Reading a nanobody interface through side-chain swaps

The target is a contact-dependent growth inhibition system immunity protein from Hyphomicrobiales, or possibly one domain of it: MTERFATLEQLLGGYFHQDWDIAGETDIDVILAFRQEESAGLVNDLMSEIDLLLQLNASDPSKIDDILASLGCEYYYQSAGLTGFSWLERVRSLLASPEPQPPSS

The starting binder is a nanobody of 123 residues: QVQLQESGGGLVQAGGSLRLSCTTSGRTFSITILSWFRQAPGEEREFVGAISLRGGSTYYADSVKGRFTISRDNAKNTFYLQMNSLKTEDTAVYYCAALAGDPDTTGGYGAYWGQGTQVTVSS

Structure prediction before any mutation:
Amino acid sequence: MTERFATLEQLLGGYFHQDWDIAGETDIDVILAFRQEESAGLVNDLMSEIDLLLQLNASDPSKIDDILASLGCEYYYQSAGLTGFSWLERVRSLLASPEPQPPSS
Amino acid sequence: QVQLQESGGGLVQAGGSLRLSCTTSGRTFSITILSWFRQAPGEEREFVGAISLRGGSTYYADSVKGRFTISRDNAKNTFYLQMNSLKTEDTAVYYCAALAGDPDTTGGYGAYWGQGTQVTVSS
């Protein structure tokens, strides 16, 4: 399972690590950094992995919280009123956006 | 709504090949990934493989990697699972499934399933 989600694991463990927001960053800031720092191919792989994870868990979306934790996610998206499933939908939307989101996030 | 119909299942000897089809209809433009799953009697449903409609990346379970290939018809409404070097443990009902949603907006993703097609691999 985790090798199939290698790009998602890279995002979560590498970009949403324990100190990910030490300078006041938002999850939007982190996603924009990933898009800027990584190849277009890796960004496409990430979107495909998110789609696969959503499909595998569409009938029991609550399983996504444990999966994100197992992939190293330290972002507490529940504080924004999101579930793991809805946060992944938001991440997916941010990755597909034609322009980086405004800094007001 | 998305509708899915599998076909092409049957009986095949071990070592043989079989190609399954998944025909999609309805709001097919909204499909973001198409997957194959299988379920043997008394077992949990098992992921087999998937093809992303964004960029065409494919994913396979380790148990089928190198033997199974997912492809898409250029007309975009039919997907295939080519199964080579079949083993008796590949015996199962095979399902295609689609995740559909609007990638330009947040939310609205849902999964759709076909009815399944039986594949039986005899020794």

The site is mostly helical. It centres on the target stretch from Asn44 to Leu56, with further surface around Arg4 and Glu89. Numbering runs sequentially along each chain, without an antibody scheme, and CDR1, CDR2 and CDR3 are the nanobody's variable loops. All structures and outcomes here are computed, and none has been checked by experiment.

Each candidate is made from the running best, initially the starting binder, and compared with it. Swaps carry forward only if the candidate ranks higher.

Q: What does G107K, adding a long, positive side chain to CDR3, do?

A: Predicted affinity decreases. Gly107 only grazes target Glu89. Lysine might in principle pair with that acid, but the candidate has no reliable pose to support such a pairing.

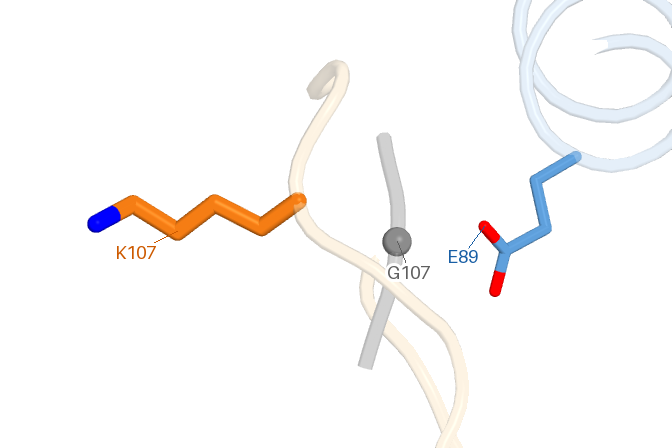
G107K beside target Glu89, with the old residue in gray, the new one in orange and the target in blue. Dashes in these pictures mark polar contacts in a single prediction; the text counts only contacts that most of the models share.

Q: How does S52T in CDR2 fare?

A: The modelled interface deteriorates sharply. Ser52 hydrogen-bonds to target Ser48. Threonine keeps the hydroxyl and adds a methyl group, yet this candidate cannot be placed with confidence, so the contacts leave the loss unexplained.

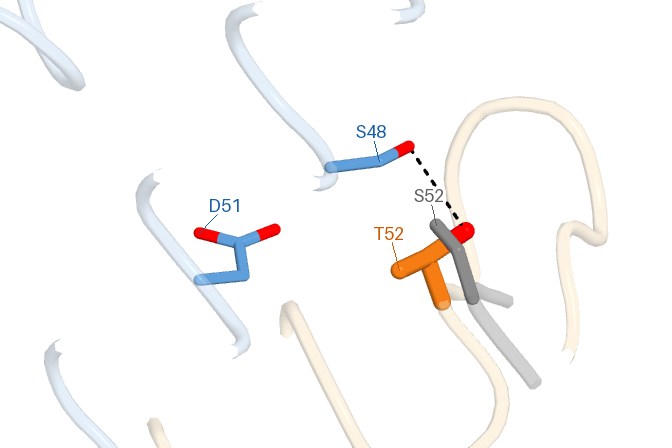
S52T with target Ser48 and Asp51.

Q: What follows from T105S/A111V, both in CDR3?

A: The predicted effect is strongly negative. Thr105 has no consistent target partner, and Ala111 just brushes target Ala58. The new pose is uncertain. Either swap might disturb the loop's shape, but their effects cannot be separated.

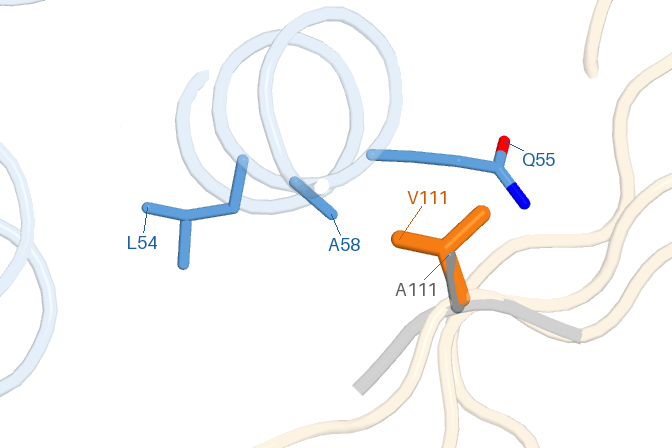
A111V laid onto the running best's pose, near target Leu54, Gln55 and Ala58.

Q: What happens when S35F puts an aromatic ring in CDR1?

A: Predicted affinity decreases greatly. Ser35 lies against target Gln55 and hydrogen-bonds to it. Phenylalanine lacks the hydroxyl and needs much more room, which may be why no dependable pose emerges.

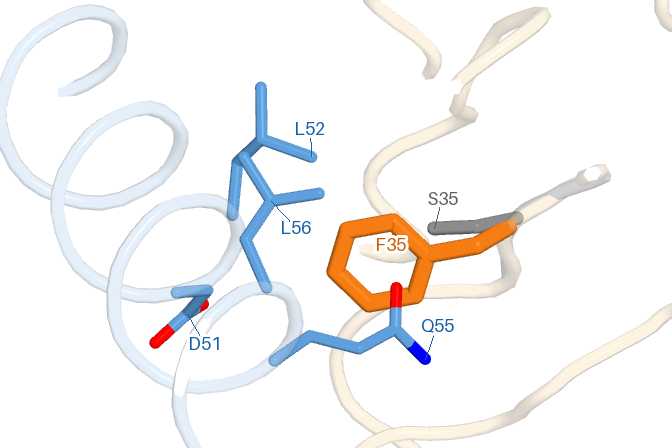
S35F overlaid on the running best's pose, with target Asp51, Leu52, Gln55 and Leu56.

Q: How does the binder respond to L99Q in CDR3?

A: The modelled interface deteriorates. Leu99 nestles against target Asp51, Leu54 and Gln55, whereas the glutamine candidate has no clear placement. A polar amide is probably a poorer match for Leu54 and the carbon portions of its neighbours.

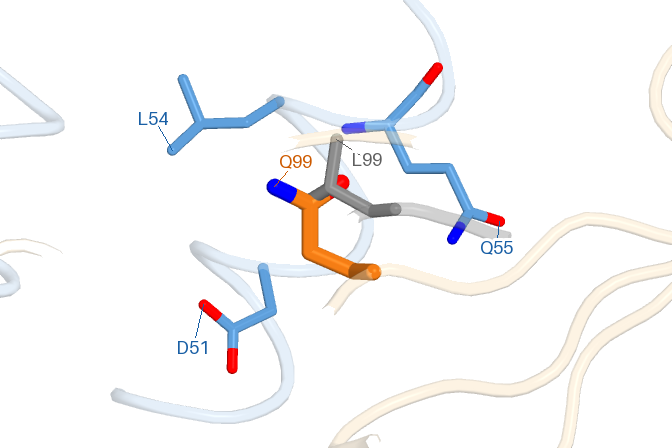
L99Q with target Asp51, Leu54 and Gln55.

Q: What comes of enlarging two CDR3 residues with A98L/G107Q?

A: Predicted affinity decreases steeply. Ala98 and Gly107 make only glancing contact with target Gln55 and Glu89, respectively, and the new contacts cannot be trusted. Small residues may matter for the space they leave, though this pair does not show which swap is responsible.

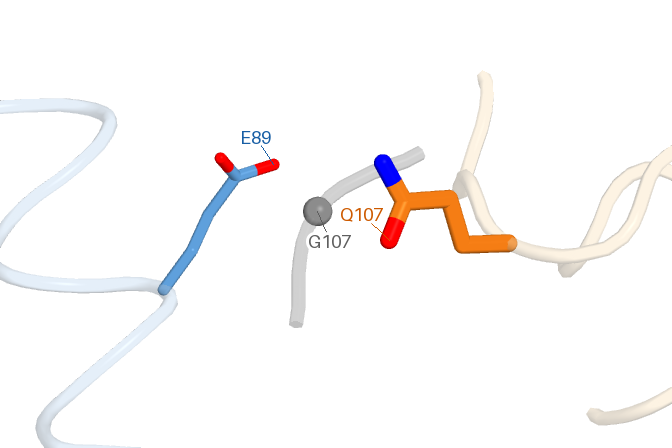
G107Q laid onto the running best's pose, beside target Glu89.

Q: Where does I33F/L99T, spanning CDR1 and CDR3, rank?

A: Far below the running best, with a strongly negative predicted effect. Ile33 rests on target Asp51, Leu52 and Gln55, and Leu99 on Asp51, Leu54 and Gln55. Enlarging one while shortening the other plausibly spoils their shared fit, but there is no reliable pose to inspect.

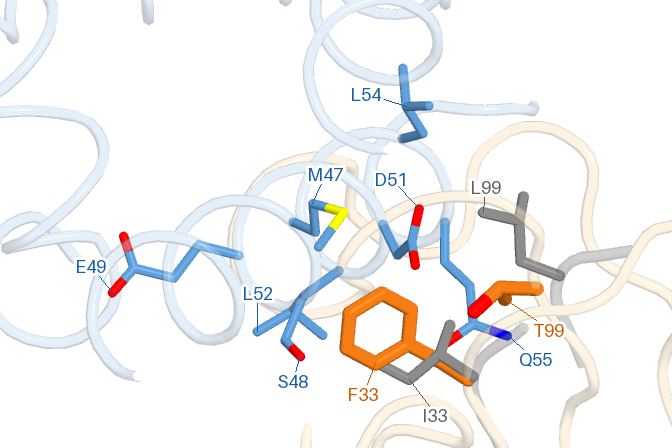
I33F/L99T overlaid on the running best's pose, with target residues including Asp51, Leu52, Leu54 and Gln55.

Q: What does an acid in CDR1, S35D, do?

A: The modelled interface deteriorates severely, leaving the pose unresolved. Aspartate is much smaller than phenylalanine, but it is charged and still larger than serine. Both results suggest that the spot beside target Gln55 suits a very small, neutral residue.

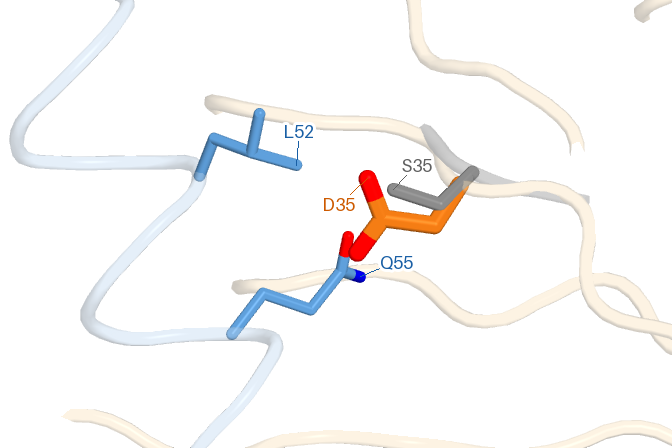
S35D laid onto the running best's pose, near target Leu52 and Gln55.

Q: How does G107L, a hydrophobic swap in CDR3, compare?

A: Predicted affinity decreases. The glycine's faint contact with target Glu89 gives way to an uncertain pose. Since lysine and leucine both lose ground, the likelier issue is glycine's small size or backbone freedom, rather than charge.

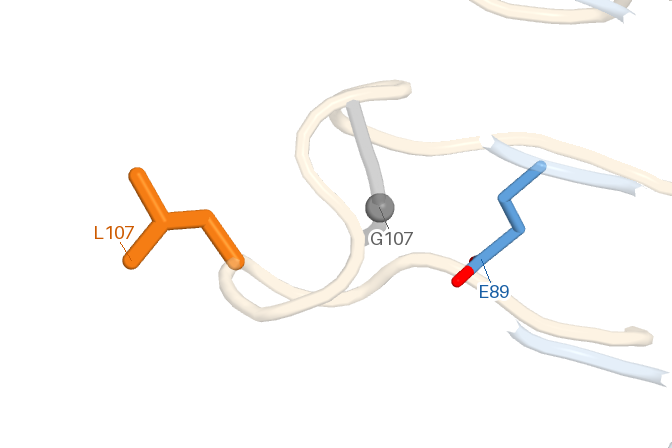
G107L overlaid on the running best's pose, beside target Glu89.

Q: What is the effect of S57N, which brings an amide into CDR2?

A: Predicted affinity increases greatly, and this candidate becomes the running best. Ser57 has no lasting target contact, while Asn57 hydrogen-bonds to target Asp45 and leans on Ser48. The longer side chain apparently brings a hydrogen-bond donor within reach of the acid. Contacts with target Gln55 also shift: a backbone hydrogen bond from binder Leu99 replaces one from Ala97, and Ile33 no longer rests there.

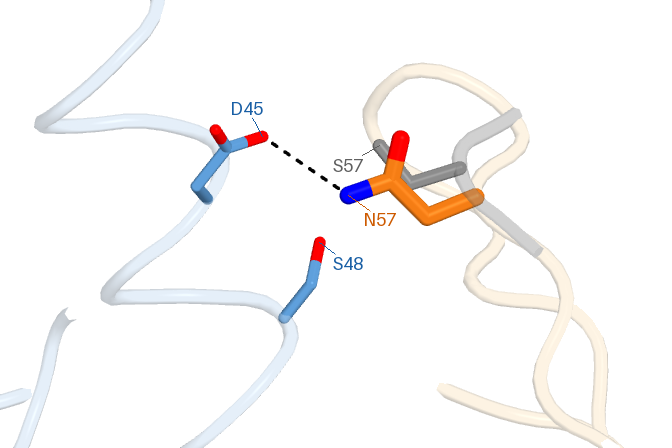
S57N with target Asp45 and Ser48.

Q: With Asn57 in place, what does Y59K/A98Y do to CDR2 and CDR3?

A: The predicted effect is strongly negative. Tyr59 lies across target Arg4, Ser48 and Leu52, while Ala98 skims Gln55. Lysine would trade a broad ring for a positive charge near Arg4, and tyrosine could crowd position 98. With no trustworthy pose, either remains a possible cause.

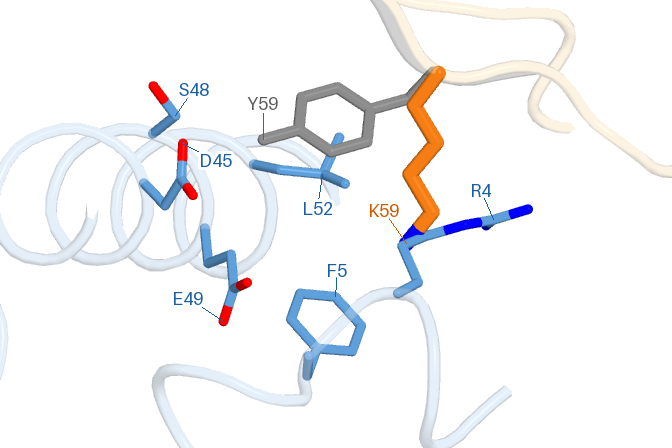
Y59K laid onto the running best's pose, with target residues including Arg4, Ser48, Glu49 and Leu52.

Q: How does the neutral, polar swap S35N in CDR1 fare?

A: Predicted affinity decreases sharply. Ser35 still sits against target Gln55 in the running best, but the asparagine candidate finds no convincing placement. Aromatic, acidic and amide replacements all do poorly, pointing to limited space as the common problem.

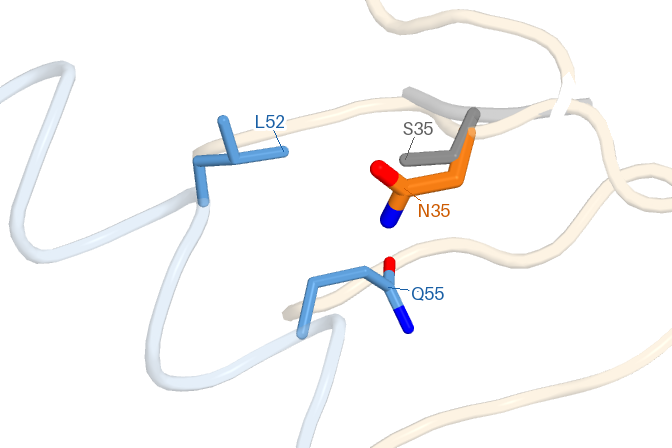
S35N overlaid on the running best's pose, near target Leu52 and Gln55.

Q: What happens when Y109R exchanges a CDR3 ring for a positive charge?

A: The modelled interface deteriorates greatly. Tyr109 contacts target Leu54, Phe85, Glu89 and Arg92, with a backbone hydrogen bond to Glu89. Arg109 still touches Glu89 and forms a salt bridge with target Asp51, which also gains a hydrogen bond from binder Thr32. However, the tyrosine's other contacts vanish and the new charge sits near target Arg92. Those costs seem to outweigh the gains.

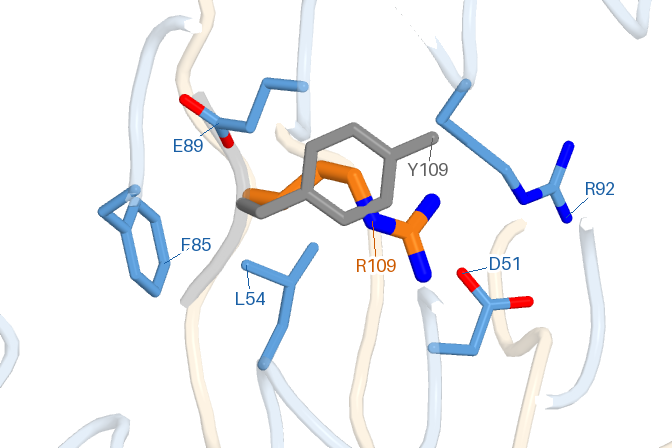
Y109R among target Asp51, Leu54, Phe85, Glu89 and Arg92.

Q: What results from F29S/R54D, in CDR1 and CDR2?

A: The predicted effect is negative. Position 29 makes no regular target contact in either form. Arg54 hydrogen-bonds to target Asn44, rests on Met47 and has a backbone hydrogen bond to Ser48. Asp54 exchanges these for a salt bridge with target Arg92, while approaching the like charge of Asp51. That trade may explain the loss, although the swaps come together.

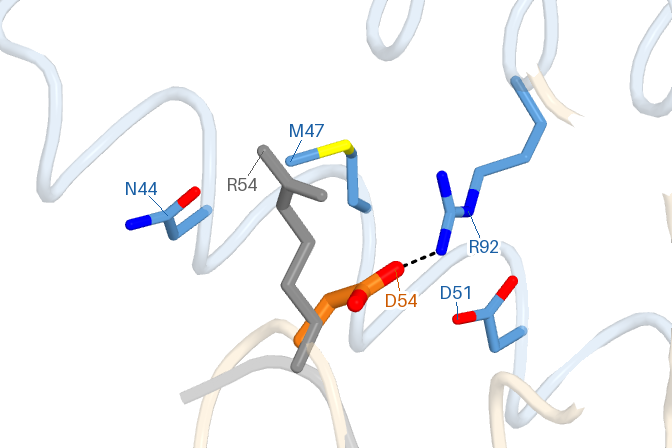
R54D with target Asn44, Met47, Asp51 and Arg92.

Q: What does A98L in CDR3 do on its own?

A: Predicted affinity decreases by a wide margin. Ala98 scarcely meets target Gln55, yet leucine here is enough to leave the pose in doubt. Every candidate that enlarges this residue fares much worse, suggesting a tight space at the base of the loop.

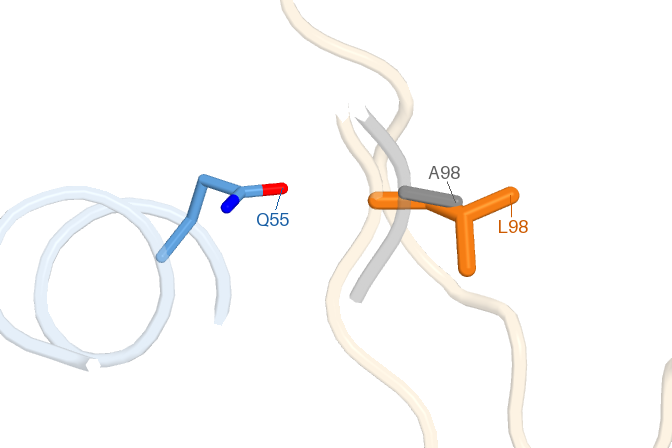
A98L laid onto the running best's pose, beside target Gln55.

Q: How does R54I/T106P, in CDR2 and CDR3, compare?

A: The modelled interface improves, and both swaps join the running best. Ile54 gives up the arginine's hydrogen bonds and fits against target Asn44 and Met47. Thr106 touches target Arg90, whereas Pro106 has no stable partner, and binder Thr32 gains a hydrogen bond to target Asp51. Isoleucine may suit the nonpolar methionine, and proline may stiffen CDR3, but neither can be credited alone.

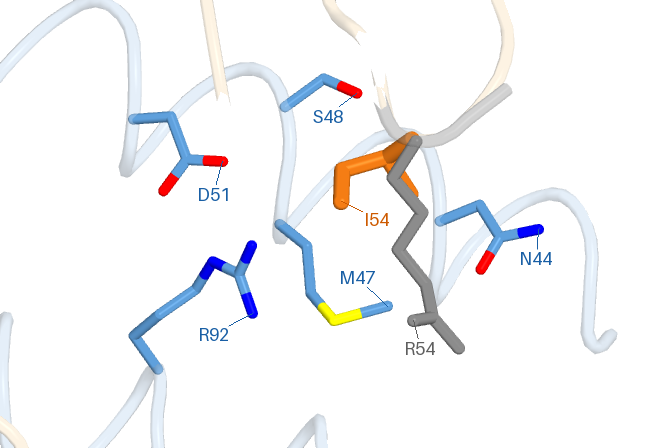
R54I with target Asn44, Met47, Ser48, Asp51 and Arg92.

Q: What is the effect of F29S alone in CDR1?

A: Predicted affinity is essentially unchanged, so the swap is not kept. Neither phenylalanine nor serine engages the target consistently. This points to R54D as the liability in the earlier pair, although the surrounding sequence now differs.

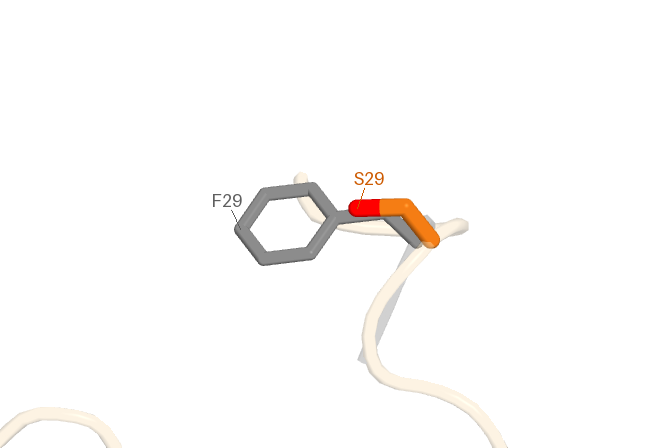
F29S, with no target residue near enough to be drawn.

Q: What does F29S/S52T, across CDR1 and CDR2, do?

A: The predicted effect is about neutral, and the running best stays. Ser29 remains without a steady partner, while Thr52 keeps the hydrogen bond to target Ser48 and also presses against it. Binder Asn57 gains contact with Ser48, but target Asp51 loses its hydrogen bond from Thr32 and its packing with Leu99. S52T is very costly in the starting binder, so its effect appears to depend on the rest of the sequence.

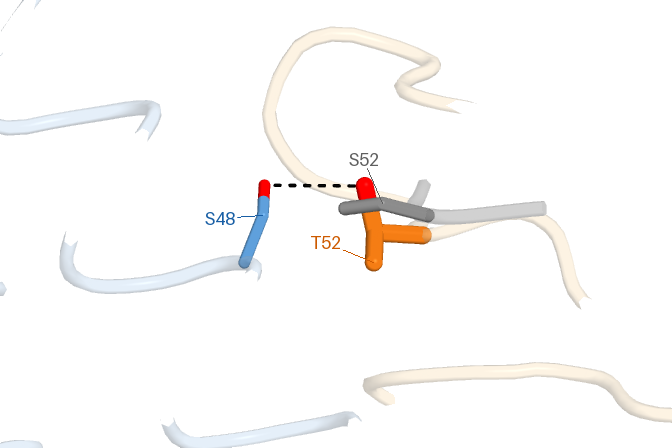
S52T beside target Ser48.

The best design overall carries R54I/S57N/T106P. It ranks far above the start, and its interface is predicted with moderate confidence.

Its sequence is: QVQLQESGGGLVQAGGSLRLSCTTSGRTFSITILSWFRQAPGEEREFVGAISLIGGNTYYADSVKGRFTISRDNAKNTFYLQMNSLKTEDTAVYYCAALAGDPDTPGGYGAYWGQGTQVTVSS

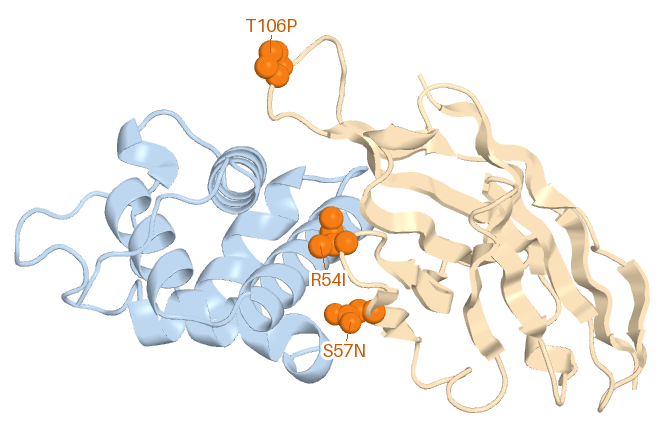
The whole final complex, with the target in pale blue, the binder in pale orange and the R54I/S57N/T106P side chains as orange spheres.

The predictions favor a binder that covers the target's central helix with closely fitting nonpolar side chains. Binder Ile33 and Leu99 share the surface from target Asp51 to Gln55, with leucine preferred to glutamine at 99. Framework Phe37 and Phe47, never varied here, cover target Leu56. Aromatic rings appear to suit the flanks, where Tyr59 meets target Arg4 and Leu52, and Tyr109 meets Leu54, Glu89 and Arg92.

Around that core, the clearest predicted gain comes from an amide at binder position 57 reaching target Asp45. A hydroxyl at 52 serves target Ser48, and Ile54 against target Met47 is favored in combination with Pro106. Binder Thr32 and Lys65 add polar links to target Asp51 and Glu3, though neither is tested directly.

The predictions also favor keeping binder Ser35, Ala98 and Gly107 small, however modest their contacts look. They argue against giving up packing for a salt bridge near target Asp51 and Arg92, where a charge that attracts one of the pair can end up close to the other.